User: The target is an Ig-like domain-containing protein from Percomorphaceae.

Target sequence: MAAHLIQDQLSVTRRVGESVSFRCQSDKCDNNDHLYWYQIKDTETFRLVLDVDRRSCKIDESFDHPQKDDFSVANKTNDCEFEIQRVKLLHAATYFCGCWEKAAGRGYDIFGSGTKLFVTDEQVVKPVVSVYPAASRAHLEGRSSLLCVASAMFPPLVRFSWIRRKEDQEEWVPAEGEQLELRESGRTAAILLVERDDRHTYKYRCSVQHEGGTVEAQTEQGNEGLVTVFSSDSASCGDAVKESRGAED

Starting minibinder: MKKFLRRALRFLLSQLQMPLEHPFGNNLEEVEEQLEEIEEEVLEFNDDDDDDDDEETKKAFEEFKKEVEEAESLEEVKDALEDFLDKFD

This is the structural model for those sequences.
Amino acid sequence: MAAHLIQDQLSVTRRVGESVSFRCQSDKCDNNDHLYWYQIKDTETFRLVLDVDRRSCKIDESFDHPQKDDFSVANKTNDCEFEIQRVKLLHAATYFCGCWEKAAGRGYDIFGSGTKLFVTDEQVVKPVVSVYPAASRAHLEGRSSLLCVASAMFPPLVRFSWIRRKEDQEEWVPAEGEQLELRESGRTAAILLVERDDRHTYKYRCSVQHEGGTVEAQTEQGNEGLVTVFSSDSASCGDAVKESRGAED
Amino acid sequence: MKKFLRRALRFLLSQLQMPLEHPFGNNLEEVEEQLEEIEEEVLEFNDDDDDDDDEETKKAFEEFKKEVEEAESLEEVKDALEDFLDKFD
Repeated sequence: MAAHLIQDQLSVTRRVGESVSFRCQSDKCDNNDHLYWYQIKDTETFRLVLDVDRRSCKIDESFDHPQKDDFSVANKTNDCEFEIQRVKLLHAATYFCGCWEKAAGRGYDIFGSGTKLFVTDEQVVKPVVSVYPAASRAHLEGRSSLLCVASAMFPPLVRFSWIRRKEDQEEWVPAEGEQLELRESGRTAAILLVERDDRHTYKYRCSVQHEGGTVEAQTEQGNEGLVTVFSSDSASCGDAVKESRGAED
Repeated sequence: MKKFLRRALRFLLSQLQMPLEHPFGNNLEEVEEQLEEIEEEVLEFNDDDDDDDDEETKKAFEEFKKEVEEAESLEEVKDALEDFLDKFD
């Protein structure tokens, strides 16, 4: 399995003058390798920010970044965190961590998924999350599609996750299936493509990770947002039972 | 300079390999813009202790940039980038 770095903060929102730190869990990096930080602004190219010696948790090089005097590193528990002690508007960007690992005479870089810093006076507002059964075209091949929409939120950045349980059970497990995401100004939607099971009907729930906390999908009535995906057998047993009763009879 | 260039280009390569979410690198024009920004930072390196090594690296990077400008697809860019990065190993 390929190594990767975990940046568990999807986004962080700060006002000018506040401090921020960025986590990067790097247990798969080579013990002797440094931790690198990269900055990408929304409409710009990326820049290298700094190089951290993971053992000492100190900056090794700042790469002549225009904002280099604003950046620091803090040792927090057993992680080296990239830090900006006084946030400015120009710091708004997505920050990625990376490290290098030598394997089989070659170097491999591994990277995190990024943490986006929003610099604003706006308040963090959790999304309103709704789940819907999707269009019937996905059912032509024995698949169903489920739609989950996050809206009315700040910042407008979320991560979707899906769980399911068998209709007659209470245990929830991570759902399997292909996920597609669509982003529109102020709203984000996820579509999960799931296979119908021959024998079991499943209930699905969408939850949305947001800076303000995790939100479970709801119905328009404000009840628990569950979507049922009927088994192939139970729904078509009506059809097969009807045809089967006719043939048997 | 070499450390900077290796890390910057490895990050670029990683962004080009992401199939679904690209902050940038979705087309050749964006890649060329990124390389120009990297070049500007390379030109700001002034380390007299490594003068010959830095100049050789700058020349190699400029040749690599021309190769990217002649590329007809992002796949050709990825290949050129991988070949260039191999020289740092």

Model: Every structure and effect described here comes from a computed prediction, not a measurement.

User: What happens if the binder changes phenylalanine 4 to tyrosine, serine 14 to methionine and phenylalanine 24 to aspartate?

Model: The calculation strongly disfavors this mutant, which has no reliable placement. Originally, Phe4 meets target Leu48 and Phe63, Ser14 meets Phe111, and Phe24 meets Ile40 and Phe46. Putting charge against that last, greasy pair may hurt, but no edit is isolated.

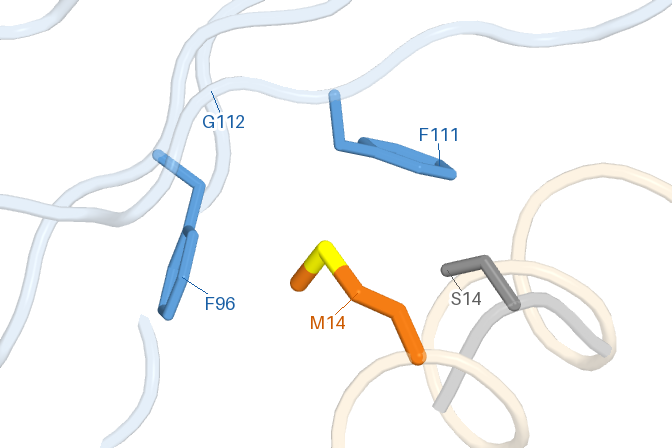
Serine 14 to methionine near target Phe96 and Phe111, with the old side chain gray, the new one orange and target residues blue. Only one of the repeated predictions is pictured each time, with dashes for its possible hydrogen bonds; only those that persist from model to model count as bonds in the text.

User: And arginine 7 to tryptophan, phenylalanine 11 to methionine and glutamine 34 to valine?

Model: These are strongly disfavored too, leaving the pose uncertain. Tryptophan cannot keep Arg7's salt bridges to target Asp33 and Asp109, nor valine Gln34's hydrogen bond to the target's Phe46 backbone. Methionine removes a ring nestled among target Tyr38, Ile40, Phe46, Phe96 and Phe111.

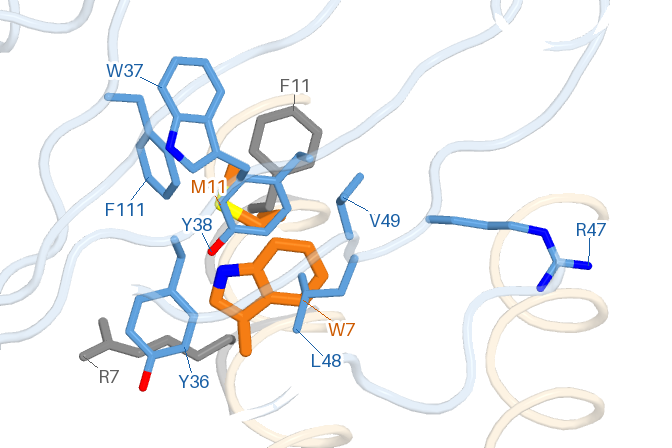
Arginine 7 to tryptophan and phenylalanine 11 to methionine, overlaid on the earlier pose near target Tyr36, Tyr38 and Phe111.

User: What about phenylalanine 11 to arginine with aspartate 89 to arginine?

Model: The pair is heavily disfavored, with no dependable pose. Binder Asp89 has no steady target contact, so the likelier cause is a charge entering Phe11's hydrophobic pocket.

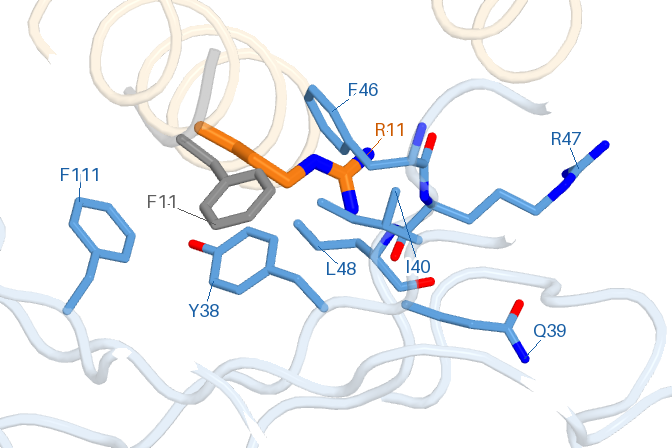
Phenylalanine 11 to arginine, overlaid on the earlier pose near target Tyr38, Ile40 and Phe46.

User: Serine 14 to tyrosine and glutamate 30 to serine?

Model: The calculation favors this mutant, and it becomes the reference. Where Ser14 touches only target Phe111, tyrosine also reaches Phe96 and hydrogen-bonds to the Gly112 backbone. The pose shifts, bringing binder Met18 and Phe24 against target Phe96. Position 30 has no steady contact either way, so tyrosine probably drives the gain.

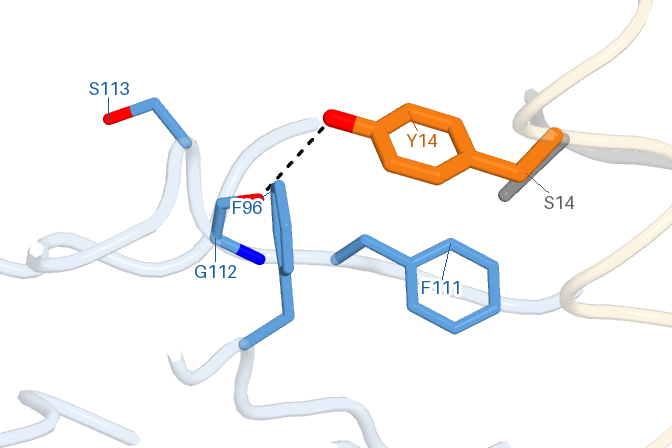
Serine 14 to tyrosine beside target Phe96, Phe111 and Gly112.

User: How do phenylalanine 24 to glutamine and glutamate 41 to aspartate compare?

Model: The calculation is essentially indifferent, so the reference stays. Gln24 gives up the ring's contacts with target Ile40, Thr94 and Phe96. Asp41 gains a salt bridge to target Arg47 and a backbone hydrogen bond with Asp64, despite their like charges. Gains and losses may cancel in the shifted pose.

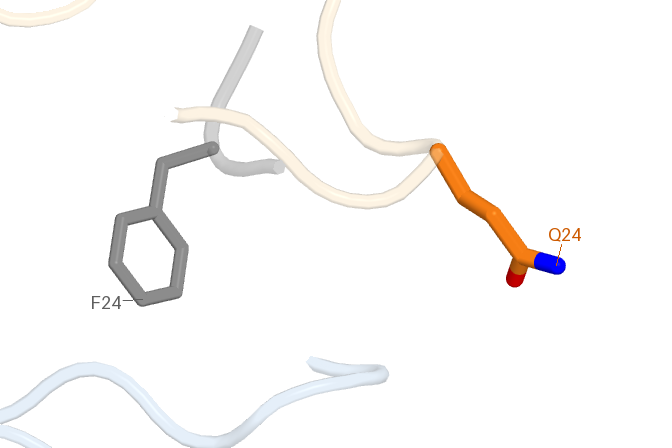
Phenylalanine 24 to glutamine, with the old binder overlaid on the new pose and no target residue near enough to draw.

User: Phenylalanine 11 to isoleucine, with glutamate 44 to lysine?

Model: This mutant is strongly disfavored and cannot be placed reliably. Lysine should relieve the repulsion between binder Glu44 and target Asp64, which suggests that isoleucine, though hydrophobic, replaces the ring at 11 poorly.

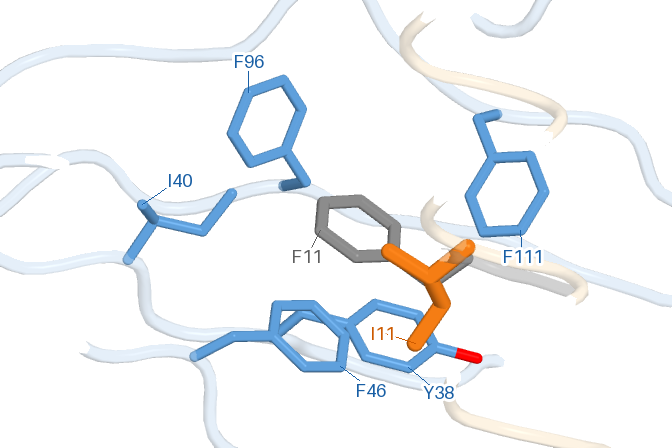
Phenylalanine 11 to isoleucine among target Tyr38, Phe46 and Phe111.

User: What of phenylalanine 11 to alanine and glutamine 15 to lysine?

Model: Again the calculation disfavors them sharply, and no clear pose emerges. Alanine would leave the pocket largely empty, while lysine adds charge where Gln15 grazes target Ile40 and Phe46.

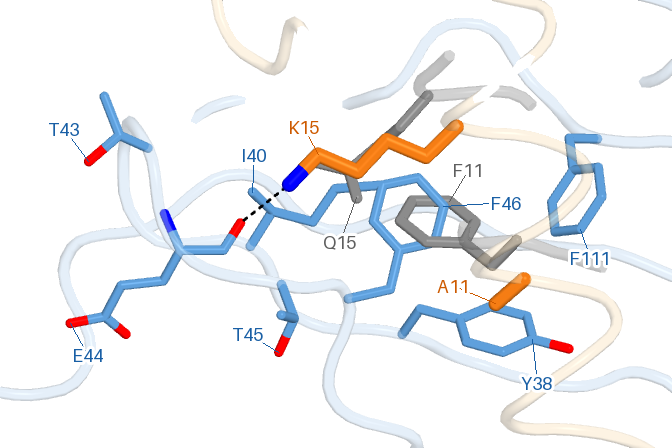
Phenylalanine 11 to alanine and glutamine 15 to lysine near target Ile40 and Phe46.

User: And phenylalanine 11 to valine with glutamine 15 to glutamate?

Model: That combination is also heavily disfavored, with its placement unresolved. Valine probably underfills the pocket, and a negative charge may suit the neighboring greasy surface no better than a positive one.

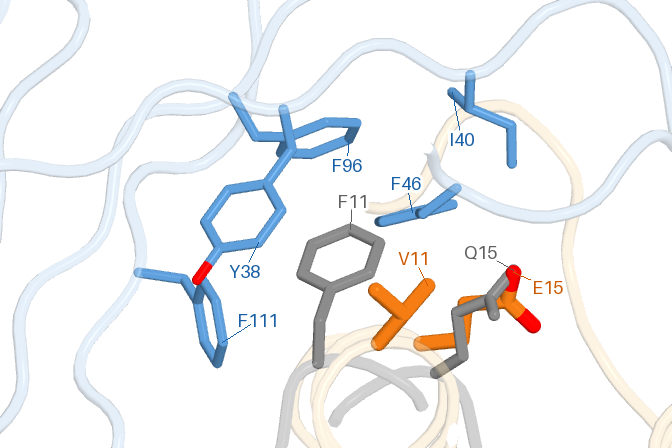
Phenylalanine 11 to valine and glutamine 15 to glutamate near target Ile40, Phe46 and Phe96.

User: Arginine 10 to isoleucine and phenylalanine 45 to tyrosine?

Model: The calculation strongly disfavors the mutant. Ile10 touches target Asp109 and Phe111 but loses arginine's salt bridge to Asp109, a plausible cost. Tyr45 loses a faint contact with target Glu61, and the pose shifts, separating binder Phe4 from target Leu48.

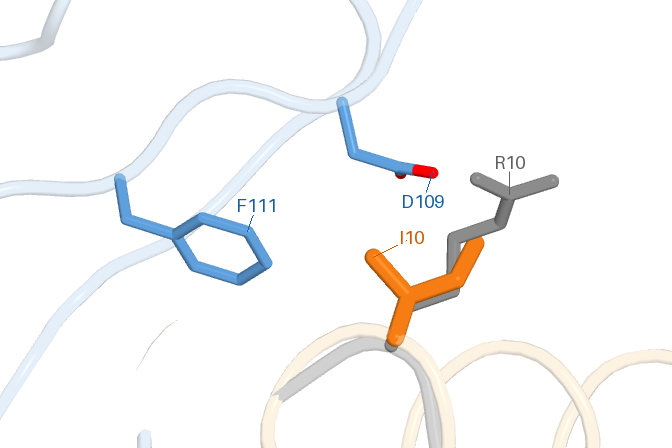
Arginine 10 to isoleucine beside target Asp109 and Phe111.

User: How about phenylalanine 11 to tryptophan and tyrosine 14 to phenylalanine?

Model: They are strongly disfavored, and the pose is uncertain. Tryptophan may crowd the pocket, while Phe14 lacks the hydroxyl for bonding to the target's Gly112 backbone.

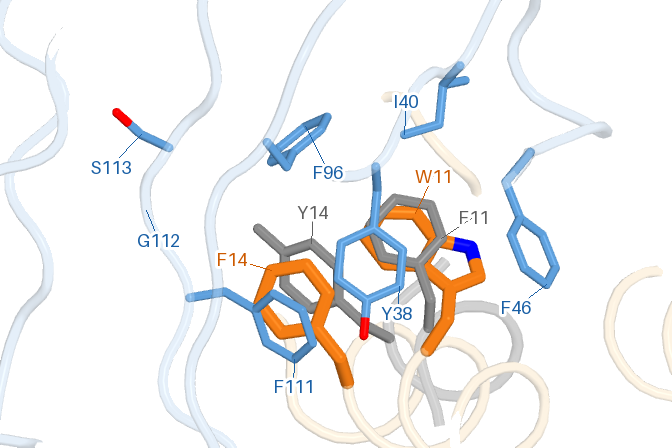
Phenylalanine 11 to tryptophan and tyrosine 14 to phenylalanine near target Phe96, Phe111 and Gly112.

User: Arginine 7 to tryptophan, methionine 18 to leucine and glutamine 34 to methionine?

Model: This mutant is disfavored, though less severely. Trp7 contacts target Tyr36, Cys99 and Trp100 and keeps the backbone hydrogen bond to Tyr38, but loses the Asp109 salt bridge. Leu18 leaves target Phe96, and Met34 cannot hydrogen-bond to the target's Phe46 backbone. The new packing apparently fails to repay these losses.

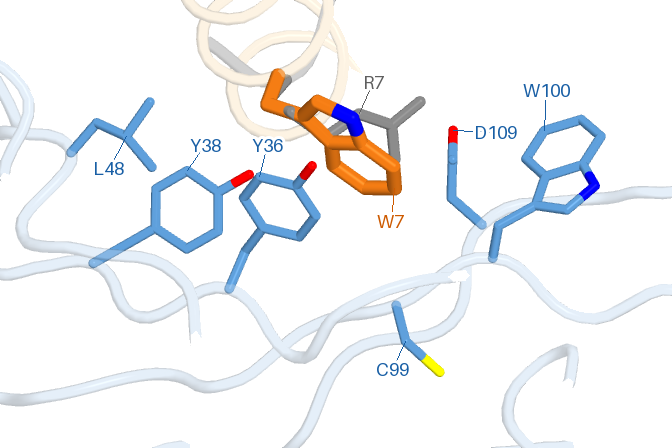
Arginine 7 to tryptophan near target Tyr36, Trp100 and Asp109.

User: Arginine 7 to histidine, phenylalanine 11 to tyrosine and leucine 12 to valine?

Model: The calculation heavily disfavors these and finds no trustworthy pose. Histidine is unlikely to keep the salt bridge to target Asp109, tyrosine brings a hydroxyl into the hydrophobic pocket, and valine shortens the side chain resting on target Phe46. Any could contribute.

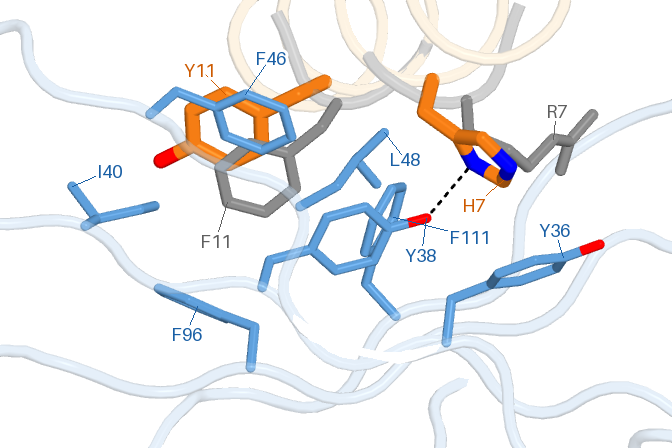
Arginine 7 to histidine and phenylalanine 11 to tyrosine near target Tyr36, Tyr38 and Phe46.

User: Glutamine 15 to leucine and phenylalanine 24 to tyrosine?

Model: The pair is favored and becomes the reference. Leu15 settles against target Ile40 and Phe46, which glutamine only brushes. Tyr24 gives up its predecessor's packing and merely skims target Phe46, so leucine's hydrophobic fit is the likelier benefit. The pose also shifts, and binder Lys3 loses salt bridges to target Asp51 and Asp60.

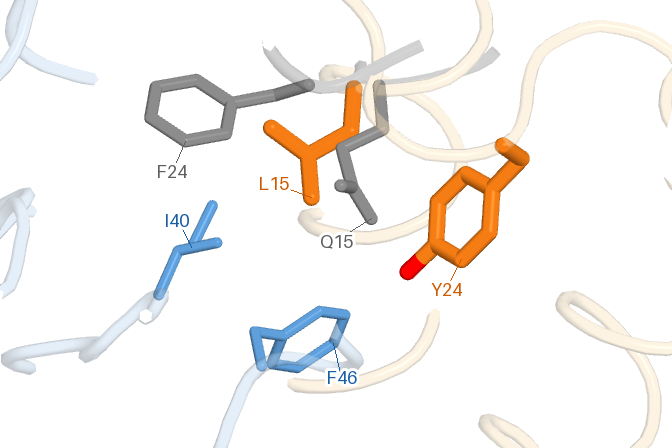
Glutamine 15 to leucine and phenylalanine 24 to tyrosine near target Ile40 and Phe46, with the old binder overlaid on the new pose.

User: Tyrosine 14 to serine, with glutamate 39 to glutamine?

Model: The calculation disfavors this mutant. Ser14 keeps target Phe111 but loses Phe96 and the Gly112 hydrogen bond. Position 39 makes no steady contact, so this reversal strengthens the case for Tyr14.

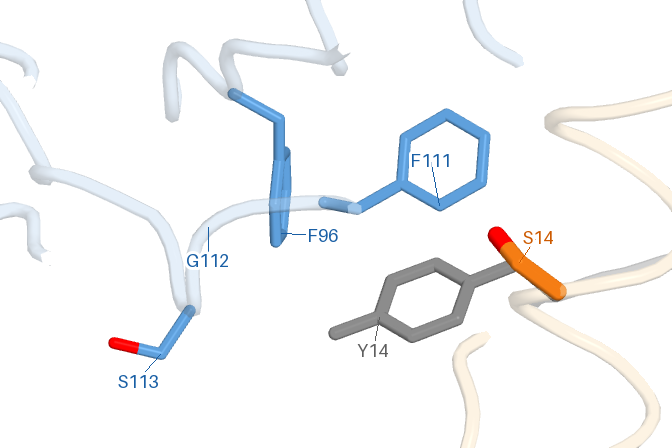
Tyrosine 14 to serine beside target Phe96, Phe111 and Gly112.

User: Phenylalanine 4 to valine, phenylalanine 11 to methionine and glutamine 34 to valine?

Model: Together they are strongly disfavored. Val4 retains target Phe63 but loses Tyr36 and Glu61. Met11 occupies the pocket without reaching target Ile40, and Val34 loses target Thr45 and the Phe46 hydrogen bond. The cost may be shared among all three.

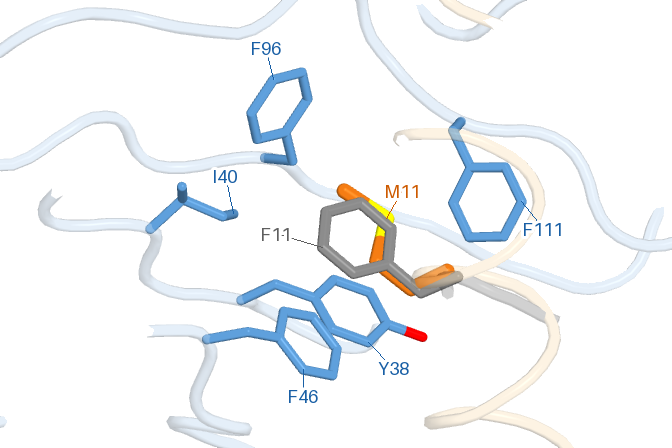
Phenylalanine 11 to methionine among target Tyr38, Ile40, Phe46, Phe96 and Phe111.

User: Glycine 25 to isoleucine, glutamate 39 to glutamine and aspartate 53 to glutamate?

Model: This mutant is favored by the calculation and becomes the reference. Ile25 rests on target Thr45, where glycine has no steady contact, and binder His22, Pro23 and Tyr24 gain contacts with target Ile40, Asp42 and Thr43, respectively. Positions 39 and 53 still make no steady contact, so a better-seated loop is the likeliest explanation.

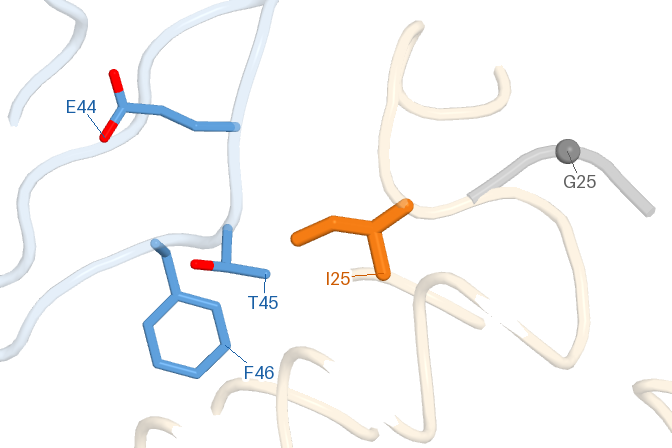
Glycine 25 to isoleucine near target Glu44, Thr45 and Phe46, with the old binder overlaid on the new pose.

User: Which design is best overall?

Model: That latest reference is strongly favored over the start and has a confidently predicted interface. It carries Tyr14, Leu15, Tyr24, Ile25, Ser30, Gln39 and Glu53.

Final sequence: MKKFLRRALRFLLYLLQMPLEHPYINNLESVEEQLEEIQEEVLEFNDDDDDDEDEETKKAFEEFKKEVEEAESLEEVKDALEDFLDKFD

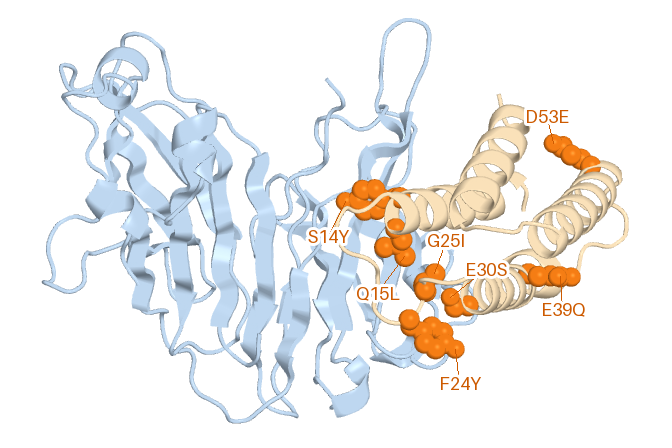
The final complex, with the target pale blue, the binder pale orange and side chains differing from the start as orange spheres.

User: What does this target want from a binder?

Model: The predictions favor a helix that places Phe11 among target Tyr38, Ile40, Phe46, Phe96 and Phe111. Every mutant replacing it is strongly disfavored, although each carries other edits. Beside it, they favor Tyr14 reaching target Phe96 and the Gly112 backbone, and hydrophobic Leu15 covering Ile40 and Phe46. Binder Ile25 adds loop packing against target Thr45.

Around that core, they support keeping aromatic Phe4 against target Tyr36 and Phe63, positive Arg7 and Arg10 at target Asp109, and Gln34 hydrogen-bonded to the target's Phe46 backbone. They argue against resizing Phe11, placing charge on the hydrophobic patch, or trading those salt bridges and hydrogen bonds for packing alone.